# Substitutions in a minibinder against a pYEATS domain-containing protein

The target is a pYEATS domain-containing protein from Flavobacteriaceae.

Target sequence: MKATRFKINKGFENYNISQSYEYIGDDYWDWAVWIEAKKEDLEKIEFVTYNLHHTFINPVRVIKDRESKFKLETSGWGTFTIYAILTFTNNTIIQLEHELELEYPKKTLKSTKKK

Starting binder: DDEYARLVRAALYEARDAQEQEAYIRKLYRAMRDPEDRRRVEAAVQPVYDELARSPAGRRIVRALEPMRRTPPGRYQAIGRVLHAYRVLNGLPQ

Backbone model:
Amino acid sequence: MKATRFKINKGFENYNISQSYEYIGDDYWDWAVWIEAKKEDLEKIEFVTYNLHHTFINPVRVIKDRESKFKLETSGWGTFTIYAILTFTNNTIIQLEHELELEYPKKTLKSTKKK
Amino acid sequence: DDEYARLVRAALYEARDAQEQEAYIRKLYRAMRDPEDRRRVEAAVQPVYDELARSPAGRRIVRALEPMRRTPPGRYQAIGRVLHAYRVLNGLPQ
Repeated sequence: MKATRFKINKGFENYNISQSYEYIGDDYWDWAVWIEAKKEDLEKIEFVTYNLHHTFINPVRVIKDRESKFKLETSGWGTFTIYAILTFTNNTIIQLEHELELEYPKKTLKSTKKK
Repeated sequence: DDEYARLVRAALYEARDAQEQEAYIRKLYRAMRDPEDRRRVEAAVQPVYDELARSPAGRRIVRALEPMRRTPPGRYQAIGRVLHAYRVLNGLPQ
């Protein structure tokens, strides 16, 4: 389910979901997603609603922080499709999809003890 | 006062919603990269399990989480779940 028929409009091309992650050990990751768009296009968004895998606590996450590009920071394991519903200041919406990708490090590194 | 015990208390009582609670919990998860700190985090969380187990509803939750605590990714998930369950059962903000 890559897209819905509601995603066929002109605004769709201006907005993408980007991700980052950090492996923290024991098959668990710290990860984030945000809306990648030009500043002027980010200003058109009032808030973003992220729908996560149903196994997350409170899997519907509403982010209003435009300065972070509506960044959602969380943690977990496994890969799944994240859906983002962008609600615009004129009350229109679009839905984006992103396949979360989490990779293991190529080397095992451990931080030294903190002082 | 133990640093990880303070983070657990913040996740329970200072968080104003689920997002803020998760931010505190993620600090605990990052500490768990180190095996010694992992042990300290788990020790700081154990009183929450003990408190939940004092009621029938909390005891059911604790028992349901026991298998999860034994697996590598599950030990992280169980911390999030038990801290969330504590807030729900004690009527704290979501």

All structures here were computed, so every effect on binding is a prediction rather than a measurement.

## Ala18 to Gln

Ala18, in the binder's second helix, only grazed target Asn58. With Gln in its place, the target was predicted to find the binder a much tighter partner. Gln18 lay against target Ile57 and hydrogen-bonded to Asn58, while neighboring Gln19 gained contacts with target Arg61, Ile63 and Glu73. The longer polar side chain probably bridged a gap that a methyl group could not. This became the working design.

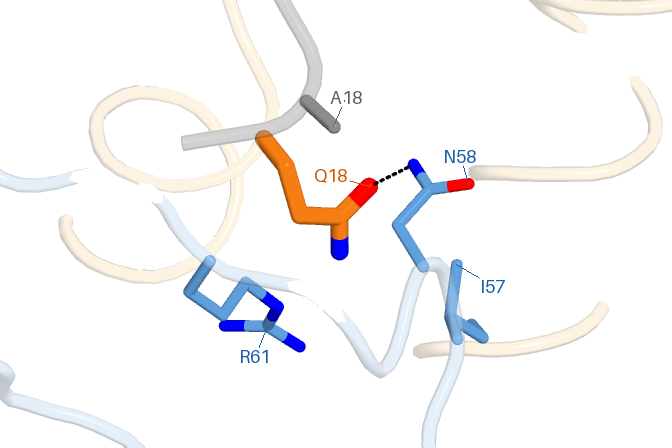
Ala18 to Gln near target Ile57, Asn58 and Arg61, with the old side chain gray, the new one orange and target residues blue. Only one of the repeated predictions is pictured each time, with dashes for its possible hydrogen bonds; the text goes by what most predictions agree on, which may be fewer bonds.

## Gln19 to Asn and Arg38 to Lys

Binder Gln19 hydrogen-bonded to target Arg61 and the Glu73 backbone, and touched Ile63. Arg38, in the third helix, formed a salt bridge with target Asp26. The predicted verdict on shortening both was improved binding.

Asn19 kept only the Arg61 bond, and Lys38 preserved the salt bridge. Binder Gln18 traded its hydrogen bond to Asn58 for packing against Arg61, and the backbone of binder Gln94 bonded to Asn58. The interface may have settled more comfortably, though neither substitution could be credited alone. Both were carried forward.

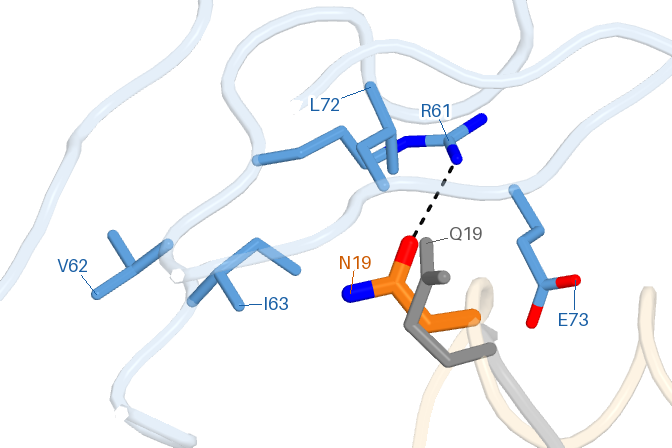
Gln19 to Asn beside target Arg61, Ile63 and Glu73.

## Gln18 to Phe and Gln94 to Leu

Binder Gln18 rested against target Ile57, Asn58 and Arg61, and the terminal Gln94 bonded to Asn58 through its backbone. The variant behaved as a compromised binder in the model. Phe18 touched the same residues, but Leu94 made no lasting contact, and binder Asn19 and Arg26 lost their hydrogen bonds to the target. A bulky ring may have disturbed this largely polar patch, or the change at the terminus may have mattered more. Both substitutions were dropped.

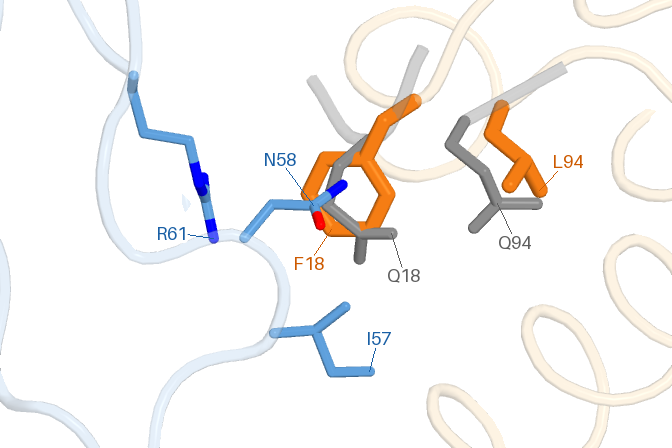
Gln18 to Phe and Gln94 to Leu, with target Ile57, Asn58 and Arg61.

## Glu22 to Tyr, Arg30 to Ile, Lys38 to Leu and Tyr76 to Phe

Binder Glu22 paired with target Arg61 and hydrogen-bonded to Thr74. Binder Arg30 paired with target Glu22 and Asp30, and Lys38 with Asp26. Tyr76, in the fifth helix, lay against target Ile24, Asp26 and Tyr28 and hydrogen-bonded to Asp26.

The predicted affinity trailed far behind that of the working design, and the binder could not be placed reliably. Removing so much complementary charge at once was a plausible cause. The working design stood.

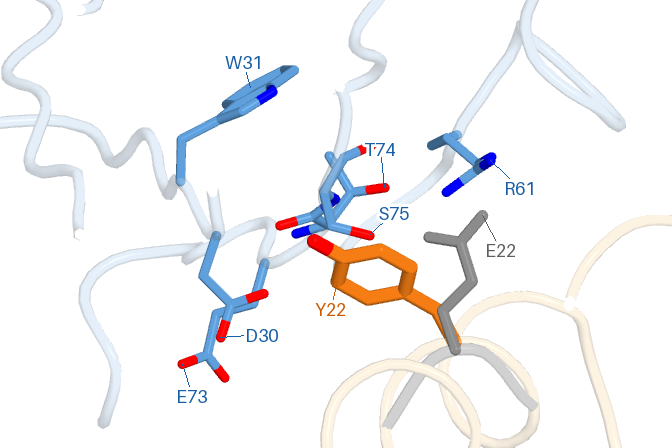
Glu22 to Tyr near target Arg61 and Thr74, with the variant laid onto the earlier design's pose.

## Arg33 to Tyr and Tyr76 to Lys

Binder Arg33 formed a salt bridge with target Glu22 and touched Ile24, which Tyr76 also contacted along with Asp26 and Tyr28. With these substitutions, the target was expected to find the binder a looser partner.

Tyr33 lay against target Ile24 and Gly25 but had no charge to offer Glu22. Lys76 paired with Asp26 and bonded to the backbone of Ile24 and Gly25. These new polar contacts apparently did not repay the loss of the Arg33 charge, the ring at 76, or both. Neither was kept.

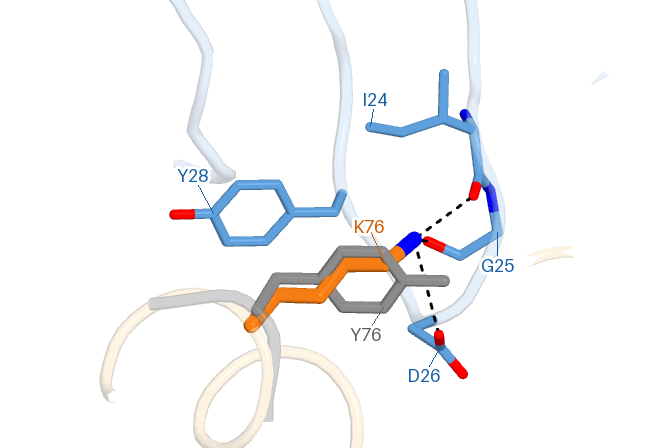
Tyr76 to Lys among target Ile24, Gly25, Asp26 and Tyr28.

## Tyr29 to Leu, Arg33 to Met, Pro72 to Ala and Pro73 to Ala

Binder Tyr29 lay across target Ile24, Tyr28 and Ser75, and Arg33 reached Glu22 and Ile24. Binder Pro72 touched target Asp26, and Pro73 touched Asp27 and Trp77. The computed verdict was reduced binding.

Leu29 no longer reached Ser75, and Met33 kept Ile24 without the salt bridge. The alanines stayed against the target's acidic loop, with Ala73 losing Trp77 but adding a backbone hydrogen bond to Asp26. The losses at 29 and 33 may have outweighed that gain. The set was discarded.

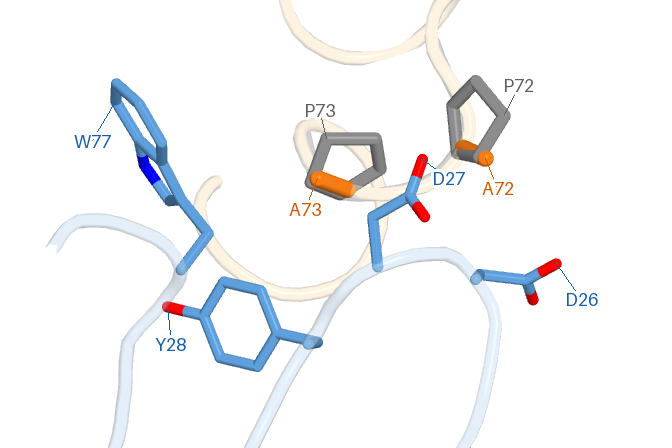
Pro72 to Ala and Pro73 to Ala beside target Asp26, Asp27, Tyr28 and Trp77.

## Glu22 to Arg and Lys38 to Pro

Binder Glu22 and Lys38 each faced an opposite charge, on target Arg61 and Asp26 respectively. The variant was modeled as a severely compromised binder, with no dependable binding position. Arg22 would set a positive charge against Arg61, while Pro38 would remove a salt bridge and could distort its helix. Either could have explained the result, and neither was kept.

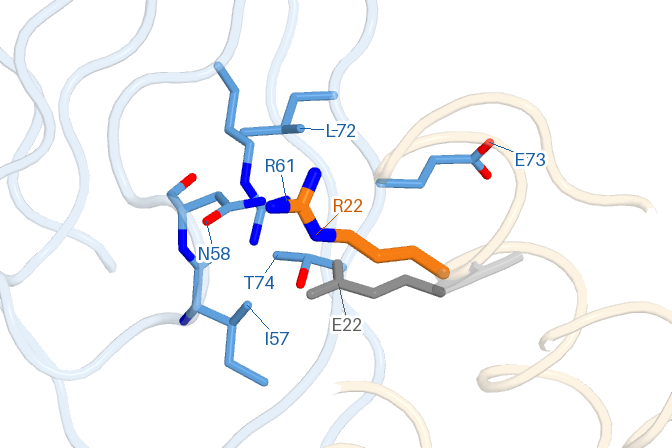
Glu22 to Arg near target Arg61, Glu73 and Thr74, with the variant laid onto the earlier design's pose.

## Arg30 to Leu and Pro73 to Glu

Binder Arg30 bridged target Glu22 and Asp30, and Pro73 sat against Asp27 and Trp77. The affinity predicted for this pair fell far below that of the working design, and the model gave no trustworthy complex. Leucine could not pair with the acids, and Glu73 would bring negative charge to an already acidic loop. Both likely worked against binding, and both were dropped.

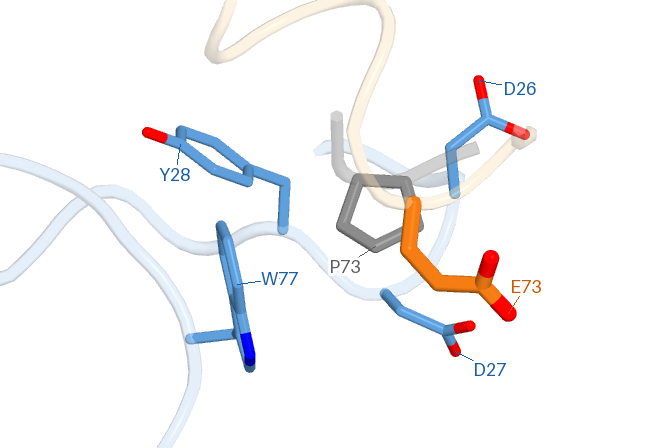
Pro73 to Glu near target Asp26, Asp27 and Trp77, with the variant laid onto the earlier design's pose.

## Gly80 to Pro

Gly80, in the binder's fifth helix, only brushed target Ile57. With proline there, the target was predicted to find the binder a looser partner. Pro80 made equally little contact, while binder Arg81 lost its packing against Ile57 and Arg26 lost target Ser75. Proline can bend a helix, but these small changes did not establish a cause. The working design was unchanged.

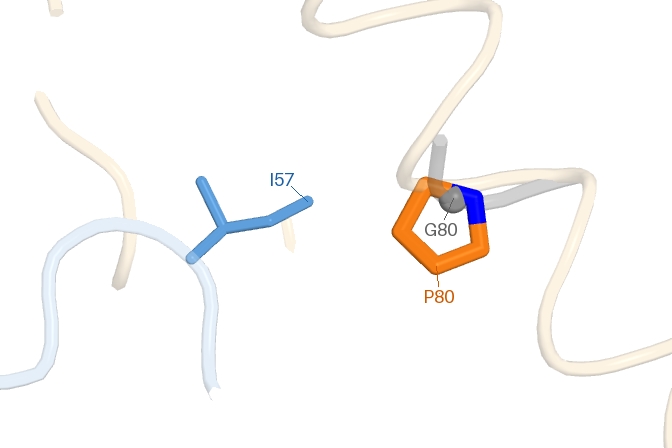
Gly80 to Pro near target Ile57.

## Tyr29 to Leu

The ring of binder Tyr29 spanned target Ile24, Tyr28 and Ser75. The predicted verdict on leucine alone was reduced binding. Leu29 touched only Tyr28, and contacts shifted elsewhere, with binder Arg26 losing Ser75 but gaining a salt bridge to Asp30. Leucine was probably too short to cover this patch, and Tyr29 stayed.

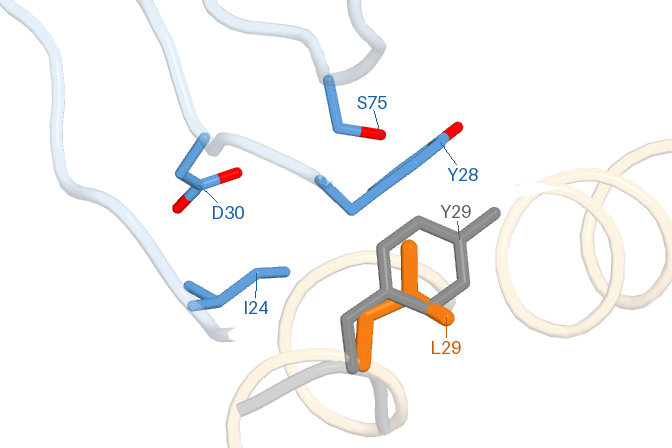
Tyr29 to Leu among target Ile24, Tyr28, Asp30 and Ser75.

## Gln18 to Ala, Asn19 to Val, Glu22 to Ile and Gln77 to Glu

Binder Gln18, Asn19 and Glu22 all met target Arg61, through packing, a hydrogen bond and a salt bridge respectively. Binder Gln77 rested on target Trp77. In the prediction, this variant behaved as a much poorer binder.

Ala18 touched only Asn58 and Ile22 only Thr74, while Val19 and Glu77 scarcely reached the target. Leaving Arg61 without its partners was a likely cause, although the individual effects could not be separated. None was retained.

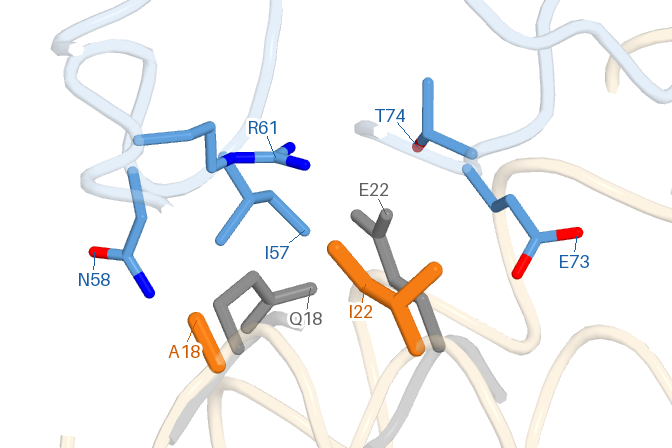
Glu22 to Ile and Gln18 to Ala, with target Ile57, Asn58, Arg61 and Thr74.

## Tyr29 to Met

Binder Tyr29, in contact with target Ile24, Tyr28 and Ser75, was replaced by a flexible chain. The computed affinity trailed that of the working design. Met29 reached Ile24 and Tyr28 but missed Ser75, and binder Gln94 lost its bond to Asn58. Together with leucine, this suggested that the site preferred a broad ring to an aliphatic chain. Tyr29 was kept.

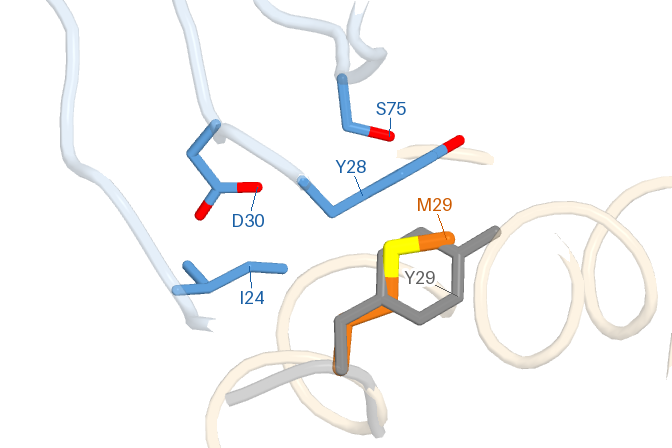
Tyr29 to Met among target Ile24, Tyr28, Asp30 and Ser75.

## Ala57 to Glu, Glu66 to Ala, Pro73 to Asn and Gly80 to Pro

Ala57 and Glu66, in the binder's fourth helix, had no lasting contact with the target. Pro73 touched target Asp27 and Trp77, and Gly80 grazed Ile57. With all four substitutions, the target was predicted to find the binder a tighter partner.

Asn73 hydrogen-bonded to the Asp27 backbone, and binder Gln77 gained contact with Tyr28. Binder Glu57 and Ala66 stayed off the interface, and Pro80 still only brushed Ile57. The contacts lost with Pro80 alone were lost again, so those losses did not by themselves decide the outcome. A neutral amide plausibly suited the acidic loop, but Asn73 was never tested alone. All four entered the working design.

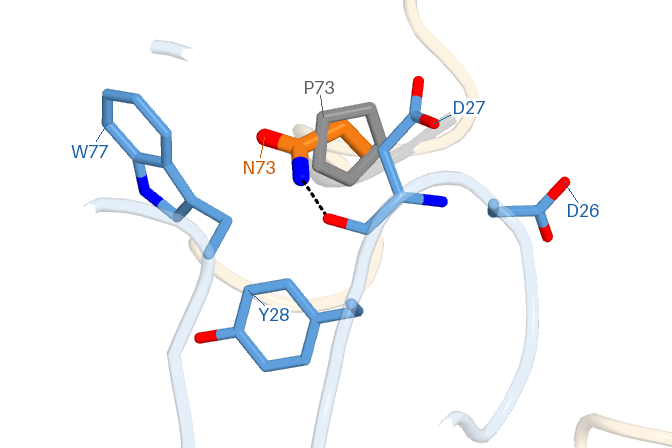
Pro73 to Asn beside target Asp26, Asp27, Tyr28 and Trp77.

## Arg33 to Leu and Tyr76 to Thr

Binder Arg33 paired with target Glu22 and touched Ile24, while Tyr76 covered Ile24, Asp26 and Tyr28. The modeled verdict was sharply reduced binding. Leu33 kept only Ile24, Thr76 made no sustained contact, and binder Pro72 and Asn73 lost their hold on the acidic loop. Threonine was probably too small to support this region, compounding the missing salt bridge. Both substitutions were dropped.

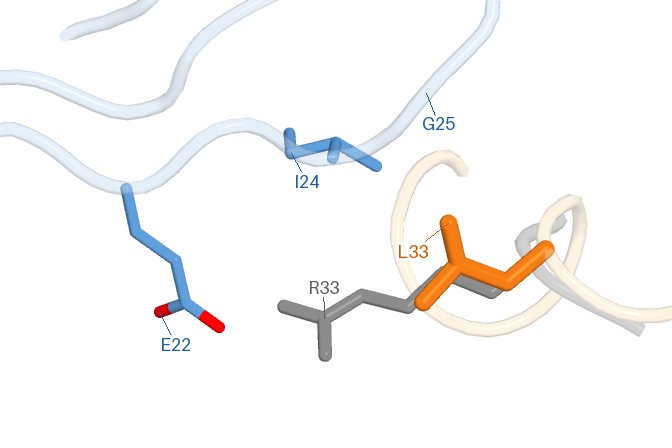
Arg33 to Leu near target Glu22, Ile24 and Gly25.

## Arg26 to Gln, Tyr29 to Arg, Arg30 to His and Arg33 to Leu

Binder Arg26 formed a salt bridge with target Glu73, bonded to its backbone, and lay against Asp30 and Thr74. Along the same helix, Tyr29 covered target Ile24, Tyr28 and Ser75, Arg30 paired with Glu22 and Asp30, and Arg33 with Glu22.

The variant was predicted to be a badly compromised binder, and its position on the target was uncertain. It had probably lost too much charge pairing and aromatic packing for Arg29 to compensate. The working design stood.

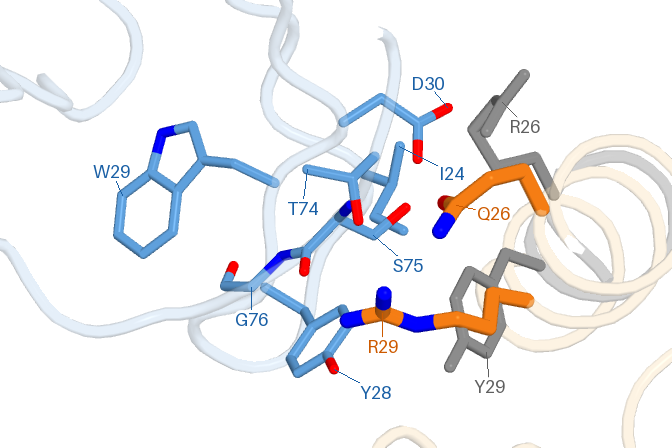
Arg26 to Gln and Tyr29 to Arg near target Ile24, Tyr28, Asp30, Thr74 and Ser75, with the variant laid onto the earlier design's pose.

## Tyr76 to Trp

Binder Tyr76 lay against target Ile24, Asp26 and Tyr28. The predicted affinity with tryptophan fell well short of that of the working design. Trp76 touched Asp26 and Tyr28 and hydrogen-bonded to Asp26, but lost Ile24. Binder Met32 now met Ile24 and Tyr28, while Arg30 lost target Glu22 and Pro72 lost Asp26. The larger ring seemed to rearrange its surroundings at a cost, and Tyr76 stayed.

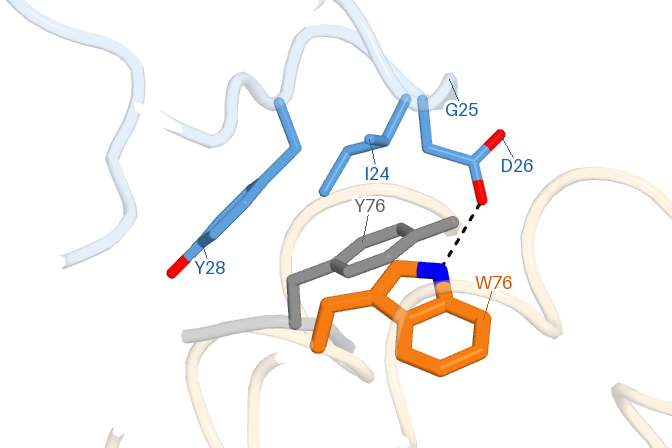
Tyr76 to Trp among target Ile24, Gly25, Asp26 and Tyr28.

## Lys38 to Ser and Pro72 to Ala

Binder Lys38 and Pro72 both contacted target Asp26, by a salt bridge and by packing respectively. With both replaced, the target was expected to find the binder a far looser partner, and no reliable binding mode emerged. Ala72 had appeared earlier in a variant that still docked, which pointed tentatively to the lost charge at 38. Neither was kept.

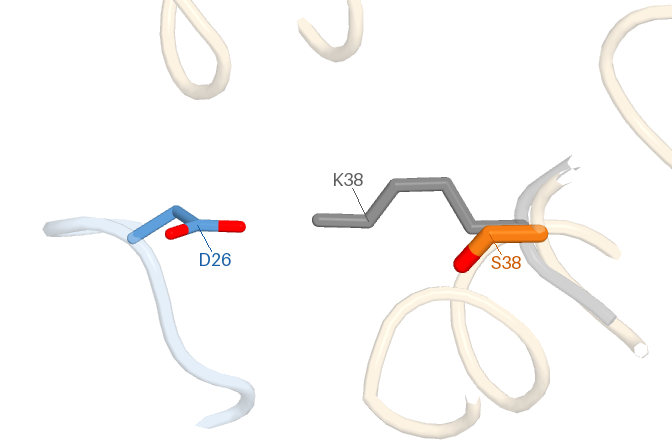
Lys38 to Ser near target Asp26, with the variant laid onto the earlier design's pose.

## The final design

The best design carried Gln18, Asn19, Lys38, Glu57, Ala66, Asn73 and Pro80. It was predicted to bind far better than the starting binder, with a confidently modeled interface.

Final binder: DDEYARLVRAALYEARDQNEQEAYIRKLYRAMRDPEDKRRVEAAVQPVYDELARSPEGRRIVRALAPMRRTPNGRYQAIPRVLHAYRVLNGLPQ

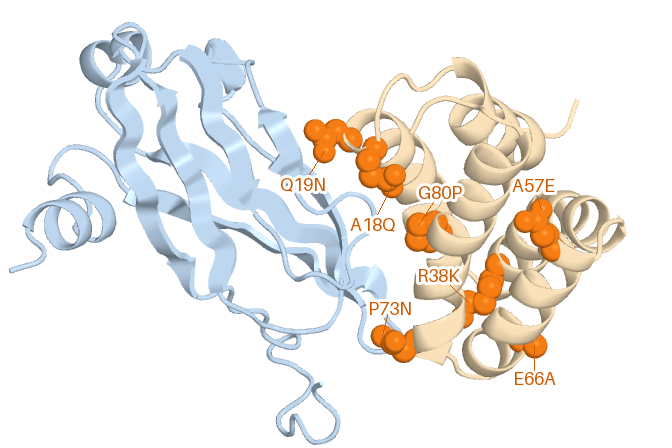
The final complex, with the target pale blue, the binder pale orange and side chains that differ from the start as orange spheres.

## What this target wants from a binder

The predictions favored matched charges. Binder Arg26, Arg30 and Arg33 faced target Glu73, Asp30 and Glu22, and Lys or Arg at 38 faced Asp26. Target Arg61 was best served by an acid at binder position 22, with amides at 18 and 19. Every variant that removed one of these charges fared worse, though always alongside other substitutions.

Single substitutions gave the clearest evidence, favoring Gln over Ala at 18, Tyr over Leu or Met at 29, and Tyr over Trp at 76. Both tyrosines covered target Ile24 and Tyr28. Binder Pro72, Asn73 and Gln77 lined the target's acidic loop and Trp77, while Arg81, His84 and Gln94 met Thr55, Ile57 and Asn58, though the individual worth of these contacts remained unsettled.

The predictions argued against trading salt bridges for hydrophobic side chains, placing like charges near target Arg61 or Asp27, and shrinking or enlarging the ring at binder position 76. Pro80 was unfavorable alone, so its presence in the best design was no reason to copy it.